The target, a Tc1-like transposase DDE domain-containing protein from Oopsacas minuta, poses a chemical problem: its largely helical site mixes oily side chains with acidic and basic ones. A binder must cover the oily surface without burying charges unpaired.

Target sequence: MEWCKRMRGQNWSKVFFTDECSIWINSGKIHVWTKKGQPINLPTFKHPSKLHIWGGISVMGKTNLKVFTENFNQERYKTVLNECLIQEANALYGNQWVLQEDNSPIHTGNAAKAWKQEFVPHQIDWPSNSPDLNPIENLWAVLKKRFTSSNELKEAILEIWNTFDPEFLKPFCLSMDKRIRLCIKGGGKKINY

Starting minibinder: MKELEKELEKMNLKELYKALYKYSNKADENIDDDEKHKQAQAYLMVTASKIVERKLEERRAAQ

Folding the sequences together gives this model.
């Protein structure tokens, strides 16, 4: 709530909104057993396969997307920022862009923090447990609609990501004033955006 | 919603982008009306999904 009041009138046009997303790959196969002593398998998720992605969006463009199966840690996060964000953001905005990230310990750890102080021009604080304020969640929703097999999922994810041009991204990125007003109206509760 | 999807199916990509901005603006205009805001936001997301679908179809047709 205090964060939303402080951010009234903030310029969002050079912010990279970033996030991690996990996509659960369901085999999707229904295993139906015959009735002669064989069980009927209803649709279930066996040990669901899981892909992790990291990406970022801004008014003028997006990061490269990192797709991986390992859990994140500070060193991997630093590597992802270096590989996927820095060159793209500098090319779009020079030294004027602002990094948005959540407060995960991976993001706030000392190694990642020191590296960001050197290479990230500006950062914005984000409220805890507030993915509903992050416009990239809408892009994740569009992307997640197309679940397929694990063999095809990485390629499908990258193909969808490559459809997001600046004209498409702009209304989501500039929706921040609306998200902030909804947050204040709801007393800091989760907004429907 | 099915009626919206039928209308969107008839649109080319330029018209779909105009619809995307139209529904984004309607969400702004109705921020104080929960039902109208929710409807505008739903229409925005359906339009966004259609844009992605159309771009993927065009990319595959060009191959």
């Amino acid at each position: 709530m205090e964060w939303c009041k402080r951010m009234r009138g903030q310029n969002w046009s050079k912010v990279f909104f970033t996030d991690e997303c996990s996509i659960w790959i369901n085999s999707g196969k229904i295993h139906v057993w015959t009735k002669k002593g064989q069980p009927i398998n209803l649709p279930t998720f066996k040990h669901p396969s899981k892909l992790h992605i990291w990406g970022g969006i801004s008014v003028m463009g997006k990061t490269n997307l990192k797709v991986f199966t390992e859990n994140f840690n500070q060193e991997r996060y630093k590597t992802v920022l270096n590989e996927c964000l820095i060159q793209e953001a500098n090319a779009l905005y020079g030294n004027q862009w602002v990094l948005q990230e959540d407060n995960s310990p991976i993001h706030t750890g000392n190694a990642a923090k020191a590296w960001k102080q050197e290479f990230v021009p500006h950062q914005i604080d984000w409220p805890s447990n507030s993915p509903d304020l992050n416009p990239i969640e809408n892009l994740w929703a569009v992307l997640k609609k197309r679940f397929t097999s694990s063999n095809e999922l990485k390629e499908a994810i990258l193909e969808i990501w490559n459809t997001f041009d600046p004209e498409f991204l702009k209304p989501f990125c500039l929706s921040m004033d609306k998200r902030i007003r909804l947050c204040i109206k709801g007393g800091g509760k989760k907004i429907n955006y | 919603m099915k009626e919206l999807e039928k209308e969107l199916e008839k649109m080319n990509l330029k018209e779909l982008y105009k619809a995307l901005y139209k529904y984004s603006n309607k969400a702004d205009e109705n921020i104080d009306d929960d039902e109208k805001h929710k409807q505008a936001q739903a229409y925005l997301m359906v339009t966004a999904s259609k844009i992605v679908e159309r771009k993927l179809e065009e990319r595959r047709a060009a191959q």

All structures and binding outcomes here come from computation, not measurement. Each candidate mutates the reference, the best design so far, and is compared with it. Residues numbered up to 63 are the binder's; higher numbers are the target's.

## Candidate 1

What happens to affinity with leucine in place of Ile31, alanine in place of Ser49 and glutamate in place of Ile51?

Prediction: Affinity falls sharply. No reliable pose emerges. In the reference, loop residue Ile31 lies against Lys178, Arg181 and Leu182, Ser49 grazes the target, and Ile51 covers Phe168. Putting charge beside that ring is a plausible, unisolated cause.

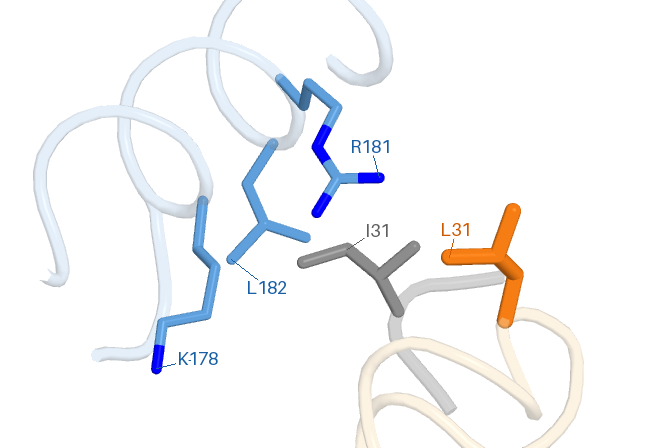
Leucine in place of Ile31, overlaid on the earlier pose near Lys178, Arg181 and Leu182, with the old side chain gray, the new orange and target residues blue. Each close-up shows one of several predicted models, with close polar atoms joined by dashes; the text goes by what most predictions agree on, which may be fewer bonds.

## Candidate 2

Is the candidate with tyrosine in place of Ser49 and lysine in place of Arg59 a stronger binder?

Prediction: No, about equivalent. On helix 3, Tyr49 rests against Val142 and Lys145, and Lys59 pairs with Glu159. Both replace glancing contacts, yet bring no net gain.

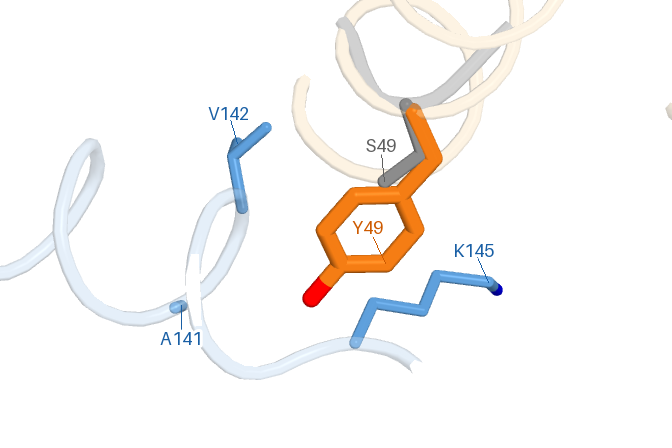
Tyrosine in place of Ser49, near Val142 and Lys145.

## Candidate 3

Up, down or flat: binding with methionine in place of Asp28 and glutamates in place of Asp32 and Lys38?

Prediction: Flat. Met28, on helix 2, still touches Lys178 but cannot form a salt bridge; a new hydrogen bond from Gln41 to that lysine may compensate. Positions 32 and 38 remain peripheral.

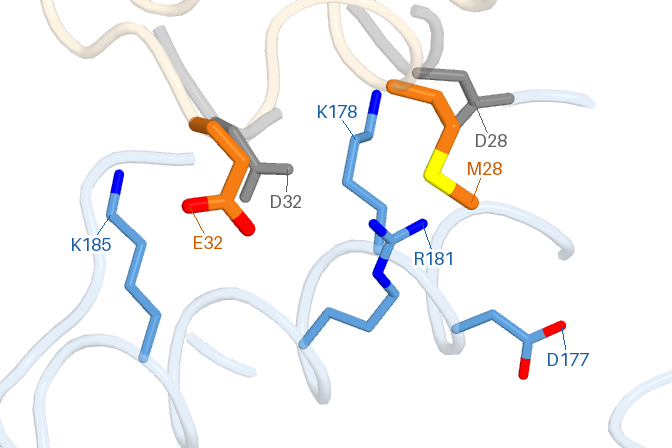
Methionine and glutamate in place of Asp28 and Asp32, near Lys178, Arg181 and Lys185.

## Candidate 4

Is binding diminished with serine in place of Lys38 and threonine in place of Lys55?

Prediction: No, it is essentially undiminished. The shorter Thr55 still touches Thr163 but gives up a hydrogen bond to its backbone and a salt bridge with Asp165. Ser38 gains a hydrogen bond to Asn192, perhaps offsetting this.

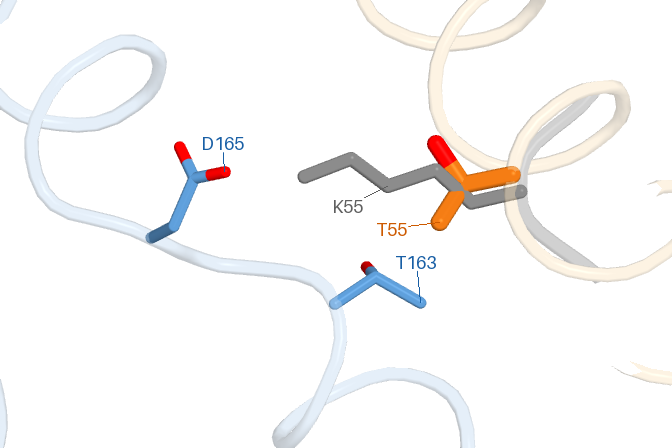
Threonine in place of Lys55, near Thr163 and Asp165.

## Candidate 5

True or false: with tyrosine in place of Lys38 and tryptophan in place of Ser49, the candidate binds less tightly.

Prediction: False; binding is roughly equal. Tyr38 only brushes Asn192, while Trp49 reaches Val142, Lys145 and Ile160. Position 49 again seems to accept bulk without rewarding it.

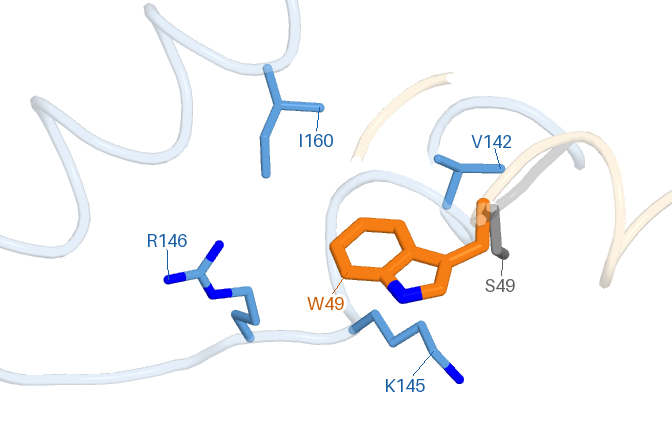
Tryptophan in place of Ser49, near Val142, Lys145 and Ile160.

## Candidate 6

Should tryptophan in place of Leu20 and glutamate in place of Asp28 leave binding intact, or change it?

Prediction: Leave it intact. Trp20 adds Phe172 to leucine's partners, Phe168 and Pro171, and Glu28 switches its salt bridge from Lys178 to Arg181. Meanwhile Tyr17 loses Asp165 and Phe168, so gains and losses may cancel.

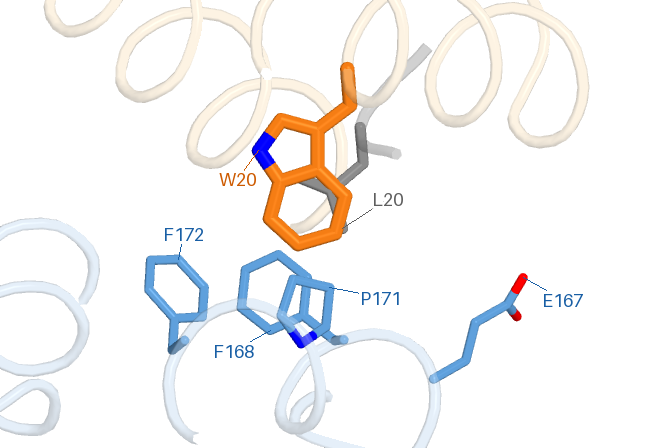
Tryptophan in place of Leu20, near Phe168, Pro171 and Phe172.

## Candidate 7

How does affinity respond to histidine in place of Leu44 and glutamate in place of Ala48?

Prediction: It falls steeply. The complex has no dependable pose. Leu44 and Ala48, a turn apart on helix 3, face Phe172 and Phe168 respectively. Polar replacements would probably shed water there without finding good partners.

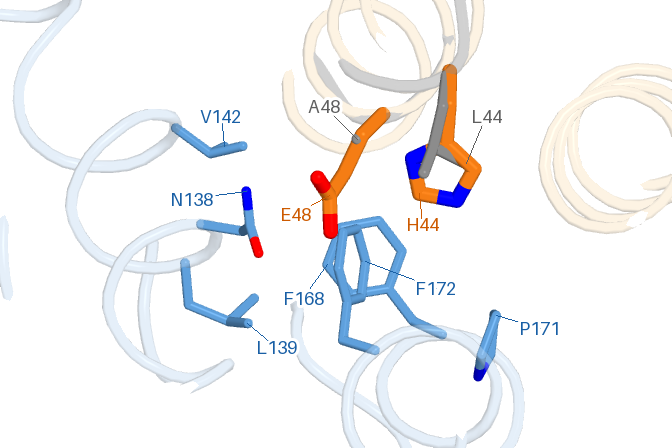
Histidine and glutamate in place of Leu44 and Ala48, overlaid on the earlier pose near Phe168 and Phe172.

## Candidate 8

Does histidine in place of Tyr17, with tryptophan in place of Ala48, make a stronger binder?

Prediction: No, far weaker. The pose is again uncertain. Tyr17 normally hydrogen-bonds to Asp165 and lies against Glu167 and Phe168. Histidine may fall short of these, or tryptophan may overcrowd alanine's space against Phe168.

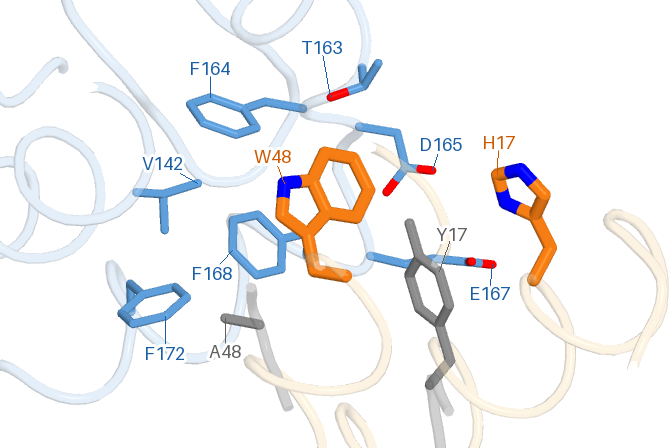
Tryptophan and histidine in place of Ala48 and Tyr17, near Asp165, Glu167 and Phe168.

## Candidate 9

Up, down or flat: binding with arginine in place of Glu7, tyrosine in place of His37 and threonine in place of Ser49?

Prediction: Up. Where histidine touches Tyr193, the longer Tyr37 meets Lys178, Leu182 and Asn192, hydrogen-bonding to the Asn192 backbone. Arg7 stays off the interface and Thr49 barely reaches it, so Tyr37 is the likeliest, though unisolated, contributor. All three mutations enter the reference.

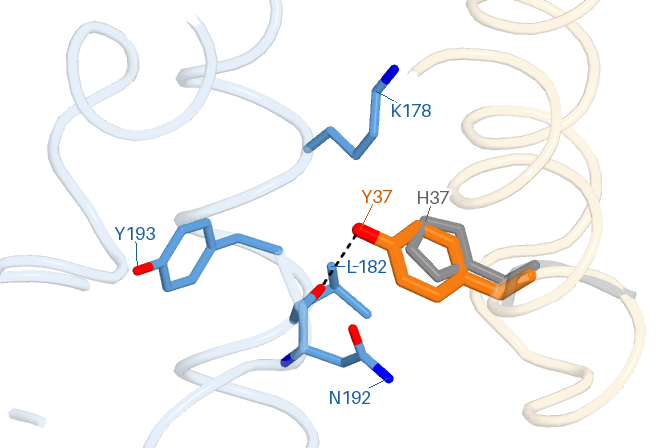
Tyrosine in place of His37, near Lys178, Leu182, Asn192 and Tyr193.

## Candidate 10

Is binding diminished with leucine in place of Asp34, glutamate in place of Tyr37 and glutamine in place of Val52?

Prediction: Yes, greatly. No trustworthy pose remains. The mutations remove the acid paired with Lys185, the ring against Leu182 and the nonpolar group against Val142; any could matter.

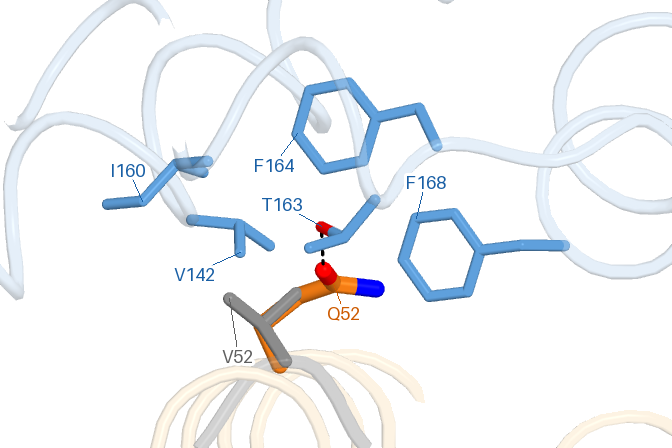
Glutamine in place of Val52, near Val142, Ile160 and Phe168.

## Candidate 11

True or false: valine in place of Ile31, with phenylalanine in place of Leu44, loosens binding.

Prediction: False; binding tightens. Val31 preserves isoleucine's contacts, including a backbone hydrogen bond to Lys185. Phe44 covers Pro171 as well as Phe172, and aromatic rings generally sit well against proline. Both mutations are carried forward, with credit unresolved.

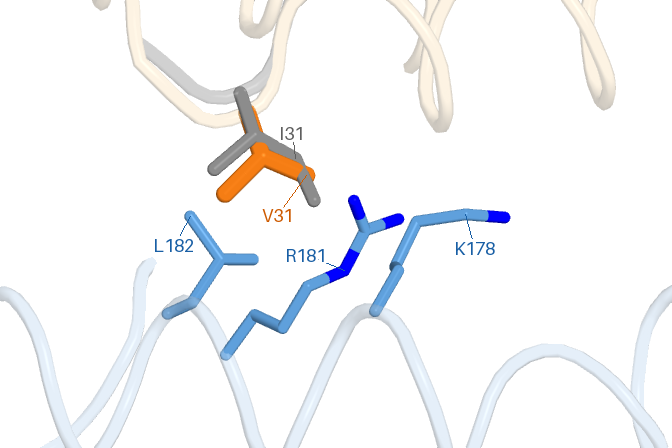
Valine in place of Ile31, near Lys178, Arg181 and Leu182.

## Candidate 12

Should glutamine in place of Tyr21 and tyrosine in place of Ala27 preserve binding, or change it?

Prediction: Change it, much for the worse. Tyr21 lies against Glu167 and Pro171 and hydrogen-bonds to the Glu167 backbone; glutamine makes no lasting contact. Position 27 trades Lys178 for Tyr193. The missing ring is a likely cost.

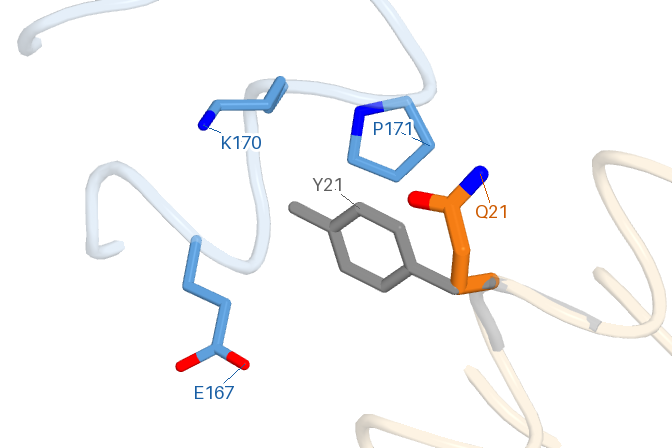
Glutamine in place of Tyr21, near Glu167 and Pro171.

## Candidate 13

What happens to affinity with arginine in place of Tyr17, serine in place of Met45 and tryptophan in place of Glu53?

Prediction: Affinity drops sharply. Arg17 pairs with Asp165 and Glu167 but leaves Phe168. Ser45 no longer reaches Asn138, and Trp53 touches Arg146 without glutamate's salt bridge. The new charge pairs apparently cannot repay these losses.

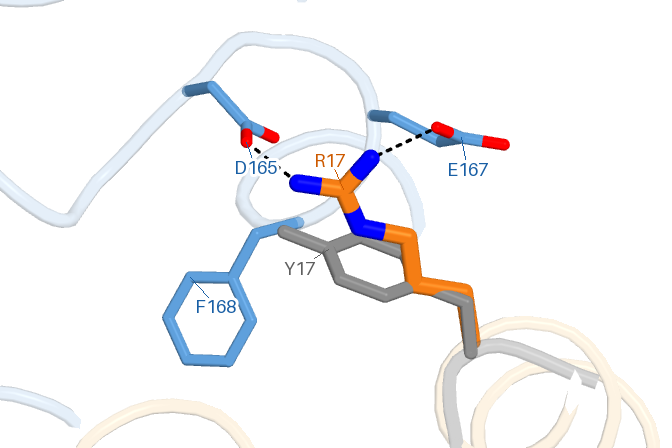
Arginine in place of Tyr17, near Asp165, Glu167 and Phe168.

## Candidate 14

Is binding stronger with methionine in place of Tyr17, tyrosine in place of Lys22 and glutamate in place of Gln41?

Prediction: No, weaker. Met17 keeps Glu167 and Phe168 but has no hydroxyl for Asp165. Glu41 pairs with Lys178 while Asp28 loses that partner, and Tyr22 stays clear. Position 17 may need both ring and hydroxyl.

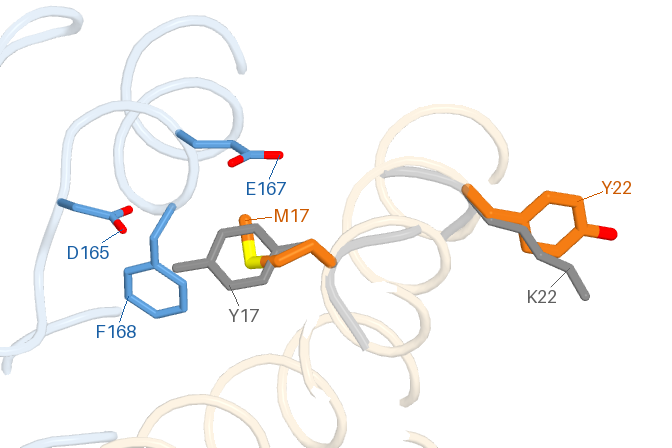
Methionine and tyrosine in place of Tyr17 and Lys22, with target residues Asp165, Glu167 and Phe168.

## Candidate 15

Up, down or flat: binding with tyrosine in place of Phe44, alanine in place of Val52 and arginine in place of Lys55?

Prediction: Down. Tyr44 adds a hydrogen bond to the Phe172 backbone, while Arg55 keeps Asp165 but loses the one to Thr163. Alanine gives up valine's close fit against Val142 and Phe168, probably underfilling this oily hollow.

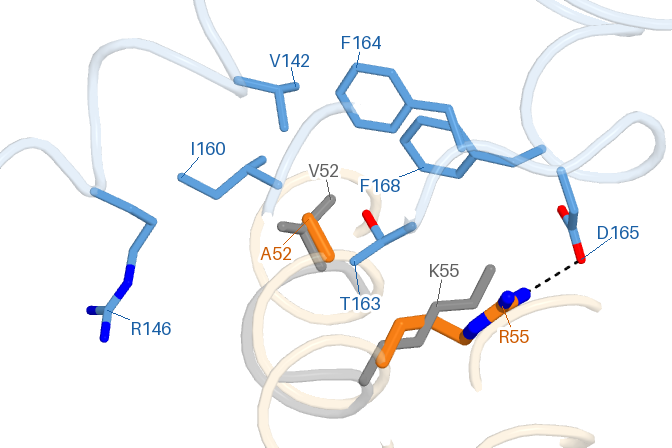
Alanine and arginine in place of Val52 and Lys55, near Val142, Thr163, Asp165 and Phe168.

## Candidate 16

Is binding diminished with glycine in place of Val31 and arginine in place of Glu53?

Prediction: Yes, diminished. Glycine retains only the backbone hydrogen bond to Lys185 and may loosen the loop. Arg53 loses contact with Arg146, whose charge it now shares.

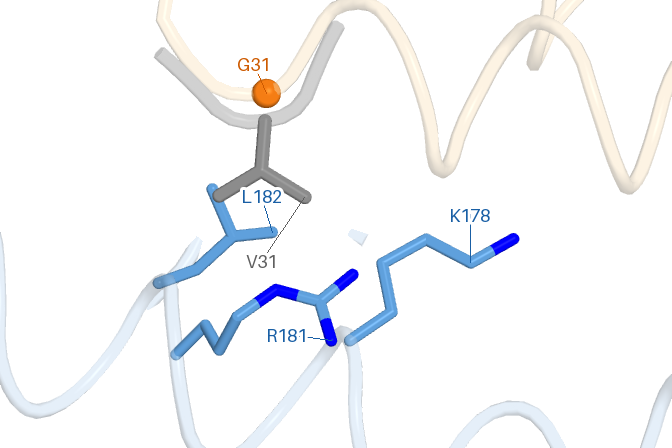
Glycine in place of Val31, near Lys178, Arg181 and Leu182.

## Candidate 17

True or false: aspartate in place of Tyr21, methionine in place of Phe44 and glycine in place of Arg59 weaken binding.

Prediction: True, markedly. Met44 still covers Pro171 and Phe172, and Gly59 forfeits only a glancing contact. Asp21 loses all of tyrosine's contacts and brings negative charge near Glu167, making it the main suspect.

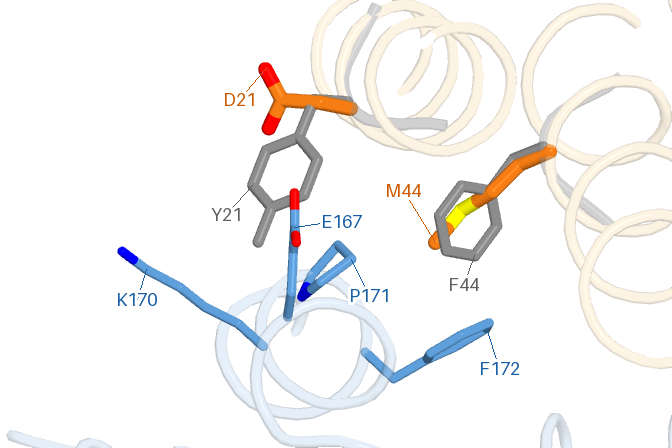
Methionine and aspartate in place of Phe44 and Tyr21, near Glu167, Pro171 and Phe172.

## Candidate 18

Should glutamine in place of Glu53 and isoleucine in place of Leu56 leave binding intact, or change it?

Prediction: Change it, for the better. Gln53 surrenders the Arg146 salt bridge and just brushes Phe147. Ile56 keeps Glu159 but exchanges Arg146 and Thr163 for Ile160, a nonpolar match that may explain the gain. Both mutations are kept.

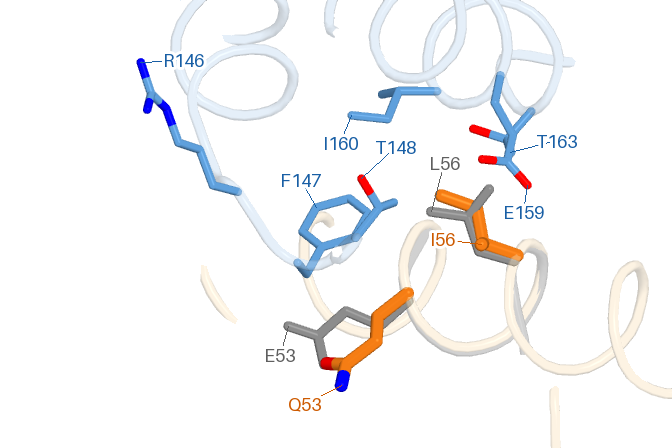
Isoleucine and glutamine in place of Leu56 and Glu53, near Arg146, Phe147, Glu159 and Ile160.

## What the target wants

Candidate 18 is the best overall, with a confidently modelled interface and far stronger predicted binding than the start.

Final sequence: MKELEKRLEKMNLKELYKALYKYSNKADENVDDDEKYKQAQAYFMVTATKIVQRKIEERRAAQ

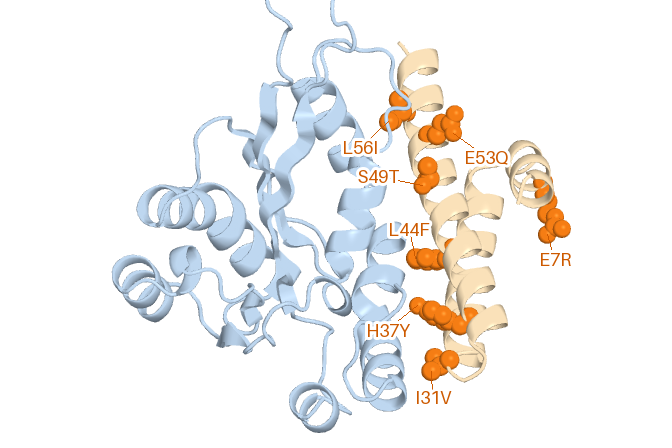
The final complex, with the target pale blue, the binder pale orange and side chains differing from the start as orange spheres.

The predictions favor a nonpolar core over the target's Phe168, Pro171, Phe172, Val142 and Ile160, supplied by the binder's Leu20, Phe44, small Ala48, and branched Ile51, Val52 and Ile56. Around it, they favor tyrosines at 17, 21 and 37, each combining ring contact with a hydrogen bond, and a compact branched residue at 31 against Leu182.

Asp28, Lys55 and Arg60 meet opposite charges, though positions 28 and 55 tolerate neutral replacements, and 38 and 49 are permissive. Because mutations come in groups, individual lessons remain inferences, but the predictions argue against polar or charged groups in the core, bulk at 48, trimming 31 or 52 too far, and giving up the three tyrosines.